# Reshaping a minibinder for an nhl-1-like protein

The target is the RING finger protein nhl-1-like, from Rhabditida.

Target sequence: MLTRMTRQLVYVSDSSNHRISVFDPHGVHLFSFGEEGFHGGQFKFPRGIAIDSQENIIIADSGNNRIQIFDAQGQFVSSFGTWGGGAGQLKGVEDVCVTVDGSIVVTDRENHRIQIF

Starting minibinder: MPREPDRFYVYVNGLVQFSFREVEAAADDDSDSDADADDDDAVVRRRRRRVGDVEIEVRAGRNAEGRRYIILIQRDDGGRVFYPRRFLLPPRRR

The two are predicted to dock like this:
Amino acid sequence: MLTRMTRQLVYVSDSSNHRISVFDPHGVHLFSFGEEGFHGGQFKFPRGIAIDSQENIIIADSGNNRIQIFDAQGQFVSSFGTWGGGAGQLKGVEDVCVTVDGSIVVTDRENHRIQIF
Amino acid sequence: MPREPDRFYVYVNGLVQFSFREVEAAADDDSDSDADADDDDAVVRRRRRRVGDVEIEVRAGRNAEGRRYIILIQRDDGGRVFYPRRFLLPPRRR
């Protein structure tokens, strides 16, 4: 119920523009972050988005084969993952979600598996 | 160079994630659309998901100036619609 009437934010991963845009539930643009690149805070074709219980913004940075974590204001916090097929490595991450206990679940597309971090 | 279709993913906080690609002259779906659009706007694509007792529909398009937008529509089991909202995306980077 609260999700239909509250301060829900809407997050858009603008993949081909390597940018995340954040709006209030009424369509007002609040801020955007990101640009093409491989340093922290930069993306290559960002895909899935998840928000954790502390309102961190978790992004599947598909072209960089990693997950990046930003605070609620869009400031880079940390990242994990590198290209590969081994445990903890990723190939073409597509989607991400957060479990109730705070684990990050990732679809590791080109490895044809799901990983939990 | 011809403009490539944009791809974007939409997340509504705590409810649902959509992904869709912008597609020129997208075919109509078999579902009704209650969202209003400007006369000069083009609706490119729409997607629906149901999350619990809430149905969420996302439509994408461009306005007359070529600016990309999405429309988010939410319905509950009682048929009540949250007011459709248009989210005007920032311009493409040069």

All the structures and binding effects here come from computation, and none has been measured.

1. Does Tyr9Arg/Tyr11Arg/Phe82Tyr enhance the minibinder's binding to the target? No, predicted binding is about the same. The binder's first strand pairs with the target's Tyr11 and Ser13 through backbone hydrogen bonds, which both arginines keep. Arg9 replaces a hydrogen bond to the target's Glu94 with salt bridges to Glu94 and Asp95. Arg11, however, gives up the tyrosine's packing against the target's Ala50 and Ile51, and position 82 loses its faint contact with the target's Met5. Gains and losses may cancel, and the starting design remains the running best.

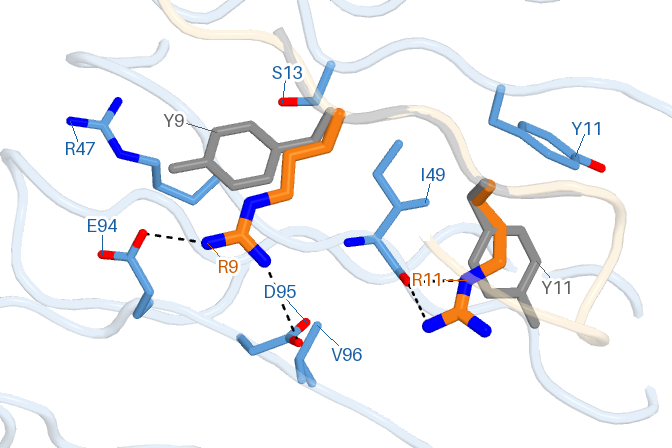
Tyr9Arg and Tyr11Arg near the target's Tyr11, Ser13, Ile49, Glu94 and Asp95, with old side chains in gray, new ones in orange and target residues in blue. Only one of the repeated predictions is pictured each time, with dashes for its possible hydrogen bonds; the text counts only contacts that most of the models share.

2. Would the binder bind better or worse after Phe8Val/Leu15His/Asp36Glu? Neither, it should be similar in the model. The binder's Phe8 rests on the target's Val12, while the smaller valine only grazes Val12, Ser13 and Asp14. Position 15 brushes the target's Gln8 with either side chain, and position 36 stays clear of the interface. A large ring at position 8 seems dispensable, but these swaps are not kept.

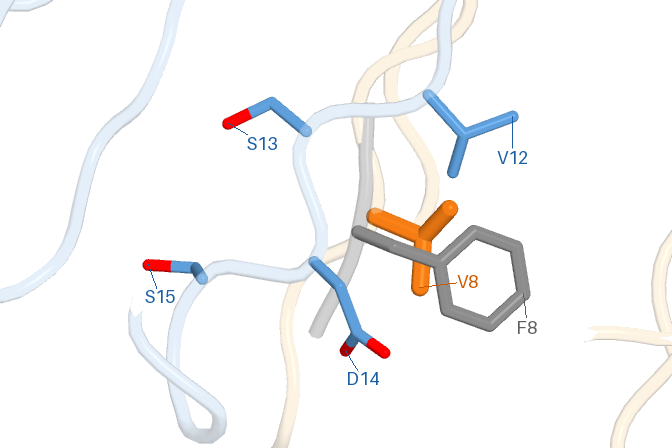
Phe8Val beside the target's Val12, Ser13, Asp14 and Ser15.

3. What does Phe8Tyr/Asp76Lys/Phe87His do to target engagement? It is predicted to weaken it. The complex can no longer be modelled with confidence, so there are no new contacts to read. In the running best, the binder's Phe87 lies against the target's Val10, Phe23 and Gly27, a nonpolar patch that probably suits the more polar histidine less well. That is only one candidate, since the hydroxyl added at position 8 and the charge reversal at position 76, away from the interface, arrive with it. All three swaps are dropped.

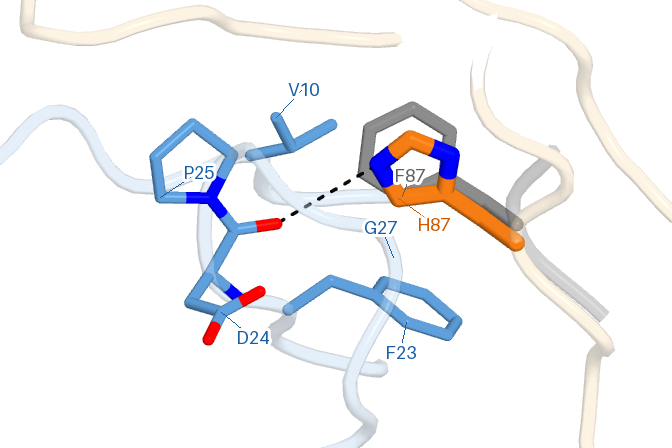
Phe87His with the target's Val10, Phe23, Asp24, Pro25 and Gly27.

4. Does Pro5Arg hurt the binder's binding? No, computed binding is essentially unchanged. Neither proline nor arginine makes a lasting contact with the target from this spot at the beginning of the binder's first strand. The new charge apparently finds no partner, and the starting design stays in place.

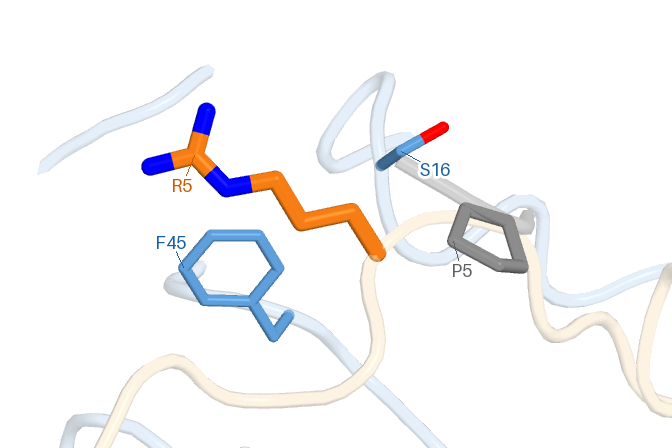
Pro5Arg near the target's Ser16 and Phe45, with the old binder superimposed on the new pose.

5. Does the Phe8His/Leu88Phe/Arg93Leu variant enhance binding? No, it reduces predicted binding. The binder's His8 only skims the target's Val12, Ser13 and Asp14, where phenylalanine sat against Val12. Phe88 makes no more of the target's Phe23 than leucine did. Leu93 removes a positive charge from beside the target's Arg19, which might have been expected to help. Valine made similarly light contact at position 8 in design 2 with no net penalty, so the contacts do not readily explain this loss. The swaps are discarded.

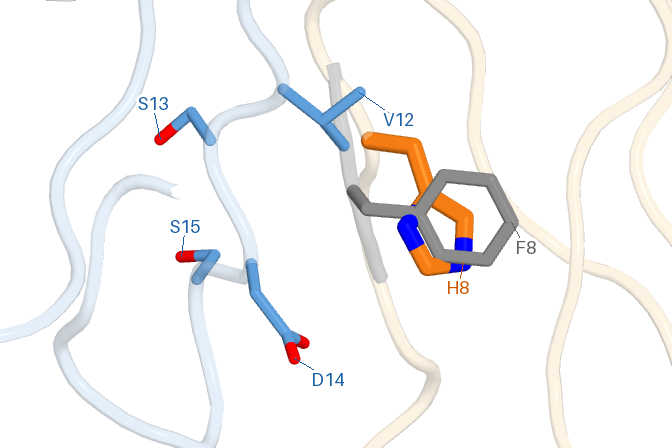
Phe8His alongside the target's Val12, Ser13, Asp14 and Ser15.

6. Would the binder bind better or worse after Tyr9Leu/Arg85Glu/Leu89Ala? Much worse, the prediction says, and no reliable bound arrangement emerges. Every swap alters an interface residue. The binder's Tyr9 lay against the target's Ser13 and Arg47 and hydrogen-bonded to Glu94, a bond that leucine's side chain cannot make. Arg85 leaned on the target's His26, and Leu89 covered the target's Val12 and Phe23. Shrinking Leu89 to alanine plausibly leaves that hydrophobic surface bare, but the blame cannot be divided among the three, and none is kept.

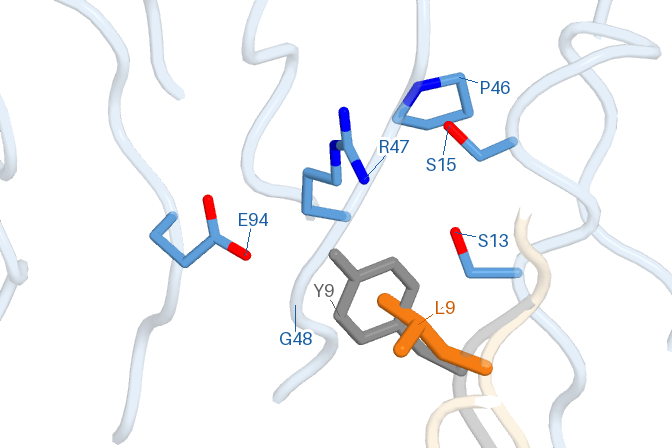
Tyr9Leu near the target's Ser13, Arg47, Gly48 and Glu94.

7. What is the consequence of Pro5Arg/Tyr9Asn/Ile71Thr for target engagement? Probably stronger engagement, according to the model. The binder's Asn9 keeps the backbone pairing with the target's Ser13 but sheds tyrosine's packing and its bond to Glu94. Arg5 just reaches the target's Ser16, and Thr71, like the isoleucine before it, is away from the interface. Elsewhere, the binder's Asn13 settles against the target's Ile51, its Val54 meets the target's Leu2, and its Arg93 bonds to the backbone of the target's Asn17. The binder's Tyr11 and Arg92 lose some packing. Pro5Arg did little alone, which points toward the other swaps or the combination, perhaps through a small shift in how the binder sits. This becomes the running best.

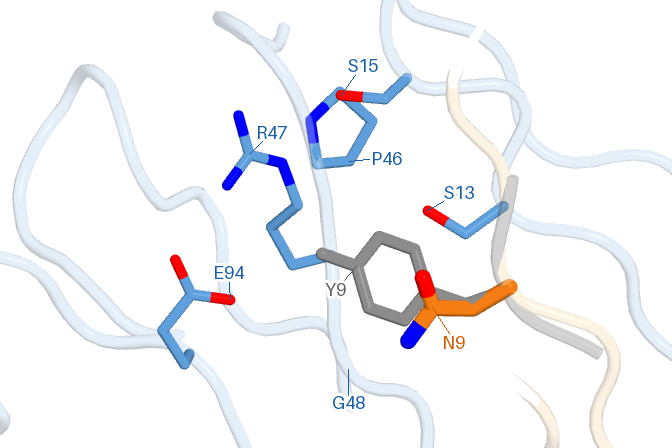
Tyr9Asn with the target's Ser13, Ser15, Arg47 and Glu94.

8. Does Pro90Glu hurt binding? No, the modelled binding hardly changes. In the binder's tail, Pro90 makes a backbone hydrogen bond to the target's Arg19 and lies against Ser21 and His29. Glutamate exchanges these for packing and a salt bridge with Arg19, plus a hydrogen bond to the target's Ser32. A salt bridge must repay the cost of pulling charges away from water, and here it seems only to replace what proline supplied. Pro90 stays.

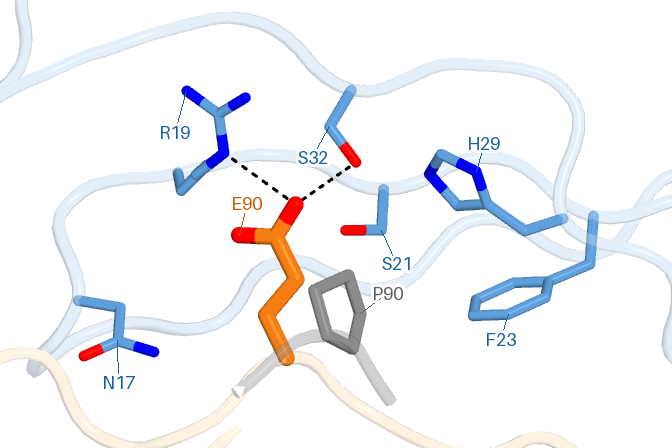
Pro90Glu among the target's Arg19, Ser21, His29 and Ser32.

9. Does Asn13Pro enhance binding to the target? Yes, predicted binding improves greatly. Position 13 sits in the loop between the binder's first two strands. Proline gives up asparagine's backbone hydrogen bonds to the target's Gln8 and Leu9 and its contact with Ile51, keeping only the packing on the target's Tyr11. The gains appear along the binder's first strand: Asn9 bonds to the backbone of the target's Arg47, Tyr11 regains the target's Ala50, and Val12 rests against the target's Val10. Proline restricts the backbone, so it may hold the turn in a shape that seats the whole strand better. This single swap joins the running best.

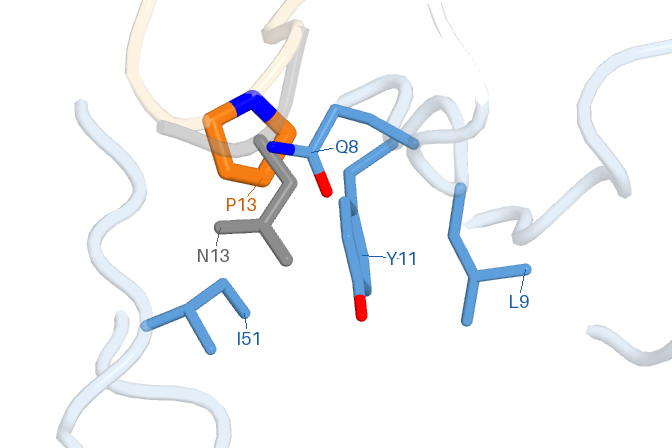
Asn13Pro next to the target's Gln8, Leu9, Tyr11 and Ile51.

10. Would the binder bind better or worse after Val16Lys? Far worse, going by the computation. Neither side chain has a steady hold on the target, and the binder's Pro13 and Gln17 even gain packing on the target's Ile51 and Ile49, respectively, so the contacts do not account for the drop. Valine favors strands, and a long, charged lysine may unsettle the binder's second strand or its packing within the fold. Val16 is retained.

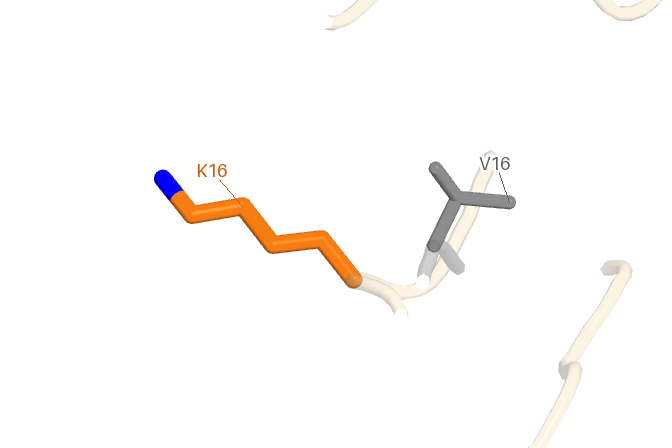
Val16Lys in the binder, with no target residue near enough to show.

11. How does Met1Gln/Gln17Leu/Gln74Lys affect target engagement? The prediction is much weaker engagement. The binder's Gln17 hydrogen-bonds to the backbone of the target's Ile49, whereas leucine has no polar group to offer and merely brushes Asp95. The binder's Gln74 bonds to the backbone of the target's Arg4 and lies against Met5, and lysine loses both for a glancing contact with Gln8. Position 1 is off the interface throughout. The lost glutamine bonds are the likeliest cause, though neither is tested separately, and new contacts from the binder's Asp6 and Pro90 do not make up the difference. The running best stands.

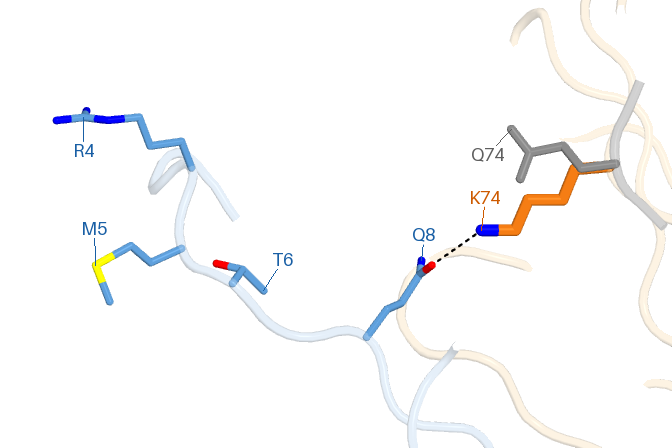
Gln74Lys beside the target's Arg4, Met5, Thr6 and Gln8.

12. Does Phe8Val/Ser19Asp/Pro84Glu hurt binding? No, it is predicted to help. The binder's Val8 now sits against both Val12 and Asp14 of the target, while positions 19 and 84 make no steady contact before or after. The binder's Tyr83 gains a hydrogen bond to the backbone of the target's Pro25, possibly because replacing the neighboring proline frees that strand. Its Asn9 trades a hydrogen bond for packing on the target's Arg47, its Arg93 lets go of the target's Asn17, and its Asp6 comes near the like-charged Asp14. Phe8Val was also part of design 2, which brought no gain, so the credit belongs to this combination. All three swaps enter the running best.

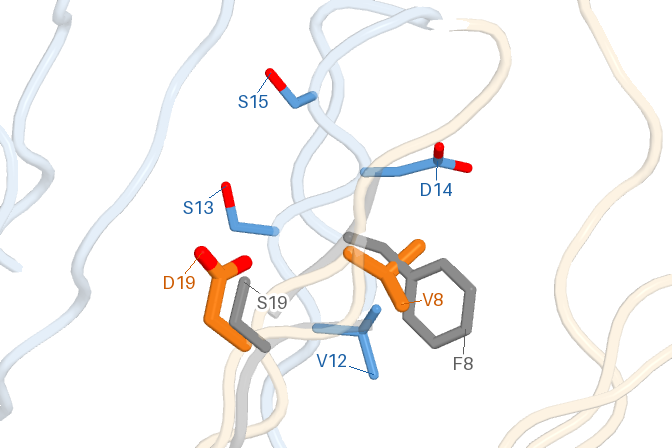
Phe8Val and Ser19Asp, with the target's Val12, Ser13, Asp14 and Ser15.

13. Does the Arg86Pro variant enhance binding? No, binding is about the same in the model. Either residue makes only slight contact with the target's Gly27, and the binder's Val54 picks up packing on the target's Arg4. Although it lies between the binder's Arg85 and Phe87, which both rest on the target, this side chain seems to contribute little. The swap is not adopted.

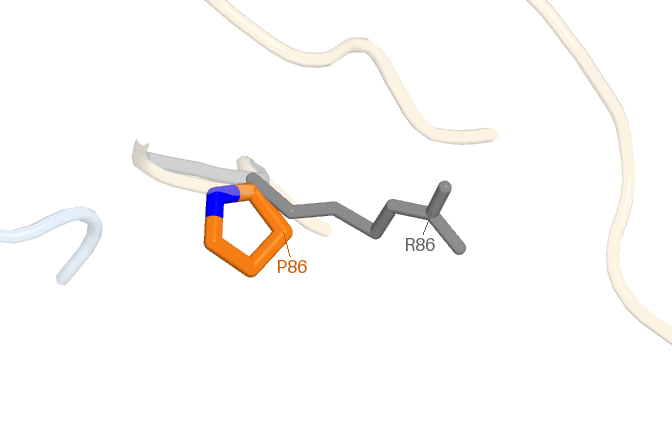
Arg86Pro in the binder, with no target residue within drawing distance.

14. Would the binder bind better or worse after Glu4Asp/Gln17Val/Arg86Pro? Far worse, as modelled. The binder's Glu4 forms a salt bridge with the target's Arg47, which the shorter aspartate does not maintain. Val17 cannot supply glutamine's hydrogen bond to the backbone of the target's Ile49, and the binder's Val8 loses its packing on the target's Val12 and Asp14. Pro86 again only grazes the target's Gly27 and was harmless alone, so suspicion falls on positions 4 and 17. As in design 11, a nonpolar residue at 17 accompanies a large predicted loss. Nothing is carried forward.

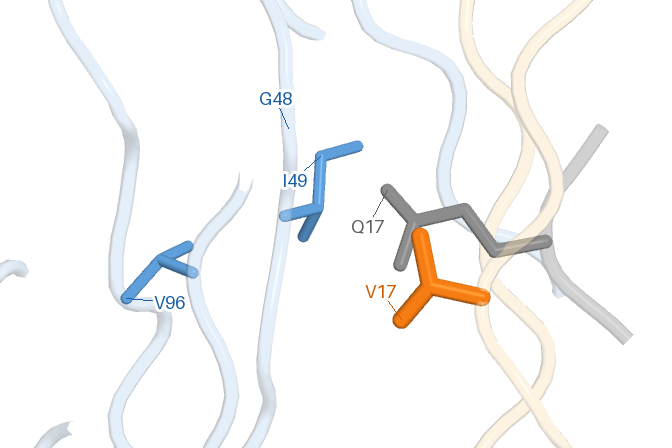
Gln17Val near the target's Gly48, Ile49 and Val96.

15. What is the consequence of Ser31Leu for target engagement? Probably no change, the computation suggests. Position 31 lies in an acidic loop of the binder and has no regular contact with the target as serine or as leucine. The added hydrophobic bulk appears to have nothing there to cover, and serine stays.

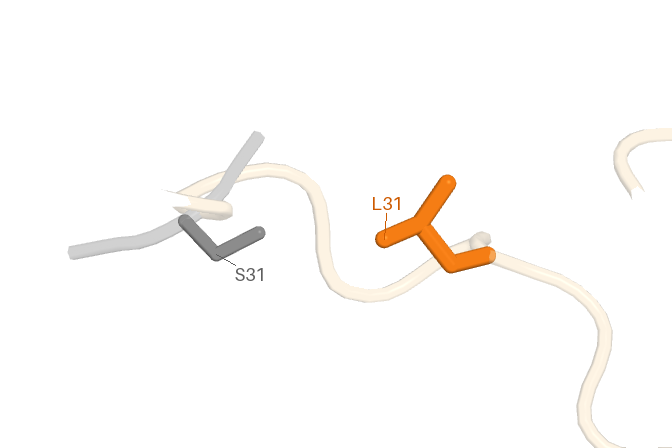
Ser31Leu, with the old binder overlaid on the new pose and no target residue close enough to appear.

16. Does Leu72Ile/Asp77Ala/Gly78Gln hurt binding? No, predicted binding is essentially unchanged. The binder's Ile72 nestles against the target's Met5 and Val10, where leucine only brushed Val10, and loop positions 77 and 78 remain out of contact. The extra hydrophobic packing brings no net gain in this combination, so the running best is unaltered.

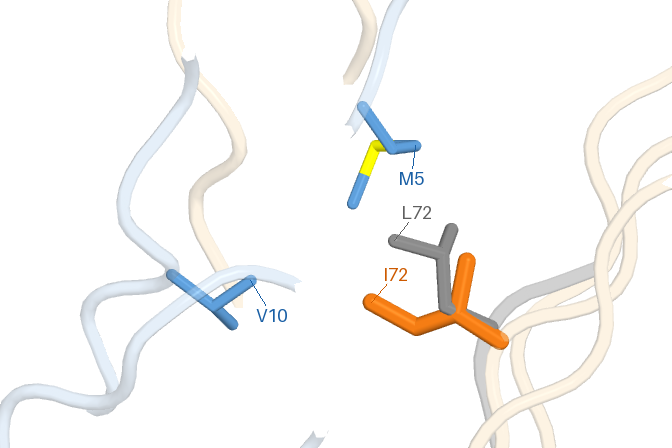
Leu72Ile with the target's Met5 and Val10.

The best design overall is design 12, which carries Pro5Arg/Phe8Val/Tyr9Asn/Asn13Pro/Ser19Asp/Ile71Thr/Pro84Glu. It is predicted to bind far better than the starting minibinder, with a confidently modelled interface.

Final sequence: MPRERDRVNVYVPGLVQFDFREVEAAADDDSDSDADADDDDAVVRRRRRRVGDVEIEVRAGRNAEGRRYITLIQRDDGGRVFYERRFLLPPRRR

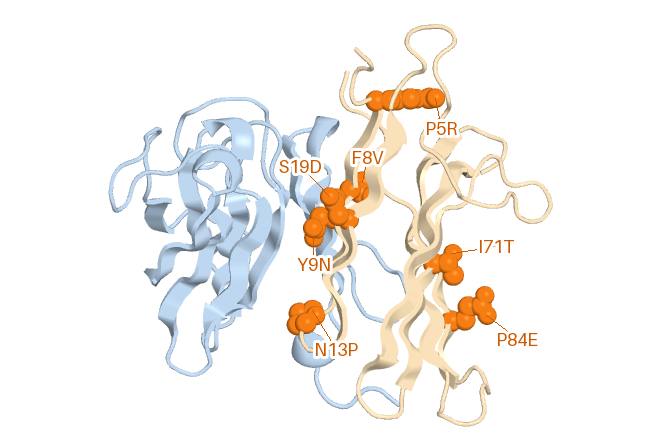
The whole final complex, with the target in pale blue, the binder in pale orange and the side chains that differ from the start as orange spheres.

So what does this target want from a binder? The predictions favor a strand that pairs with the target's own, joining binder positions 7, 9 and 11 to the target's Ser15, Ser13 and Tyr11 through the backbone. Along it, compact Val8 and Asn9 are enough, while the binder's Tyr11 spreads its ring over the target's Tyr11, Ile49, Ala50 and Ile51. Proline in the turn at position 13 is the one swap shown to give a large predicted gain by itself.

Beside that strand, the models favor hydrophobic Phe87 and Leu89 over the target's Val10, Val12 and Phe23. They also favor polar side chains long enough to reach their partners: Glu4 to the target's Arg47, and Gln17 and Gln74 to the target's backbone. The evidence for these five positions comes from combined swaps, so it is less certain.

The predictions argue against lysine at position 16, even though it sits off the interface, and more tentatively against nonpolar residues at 17, histidine at 87 and alanine at 89. Designs that add salt bridges at positions 9 or 90 while giving up existing packing only break even.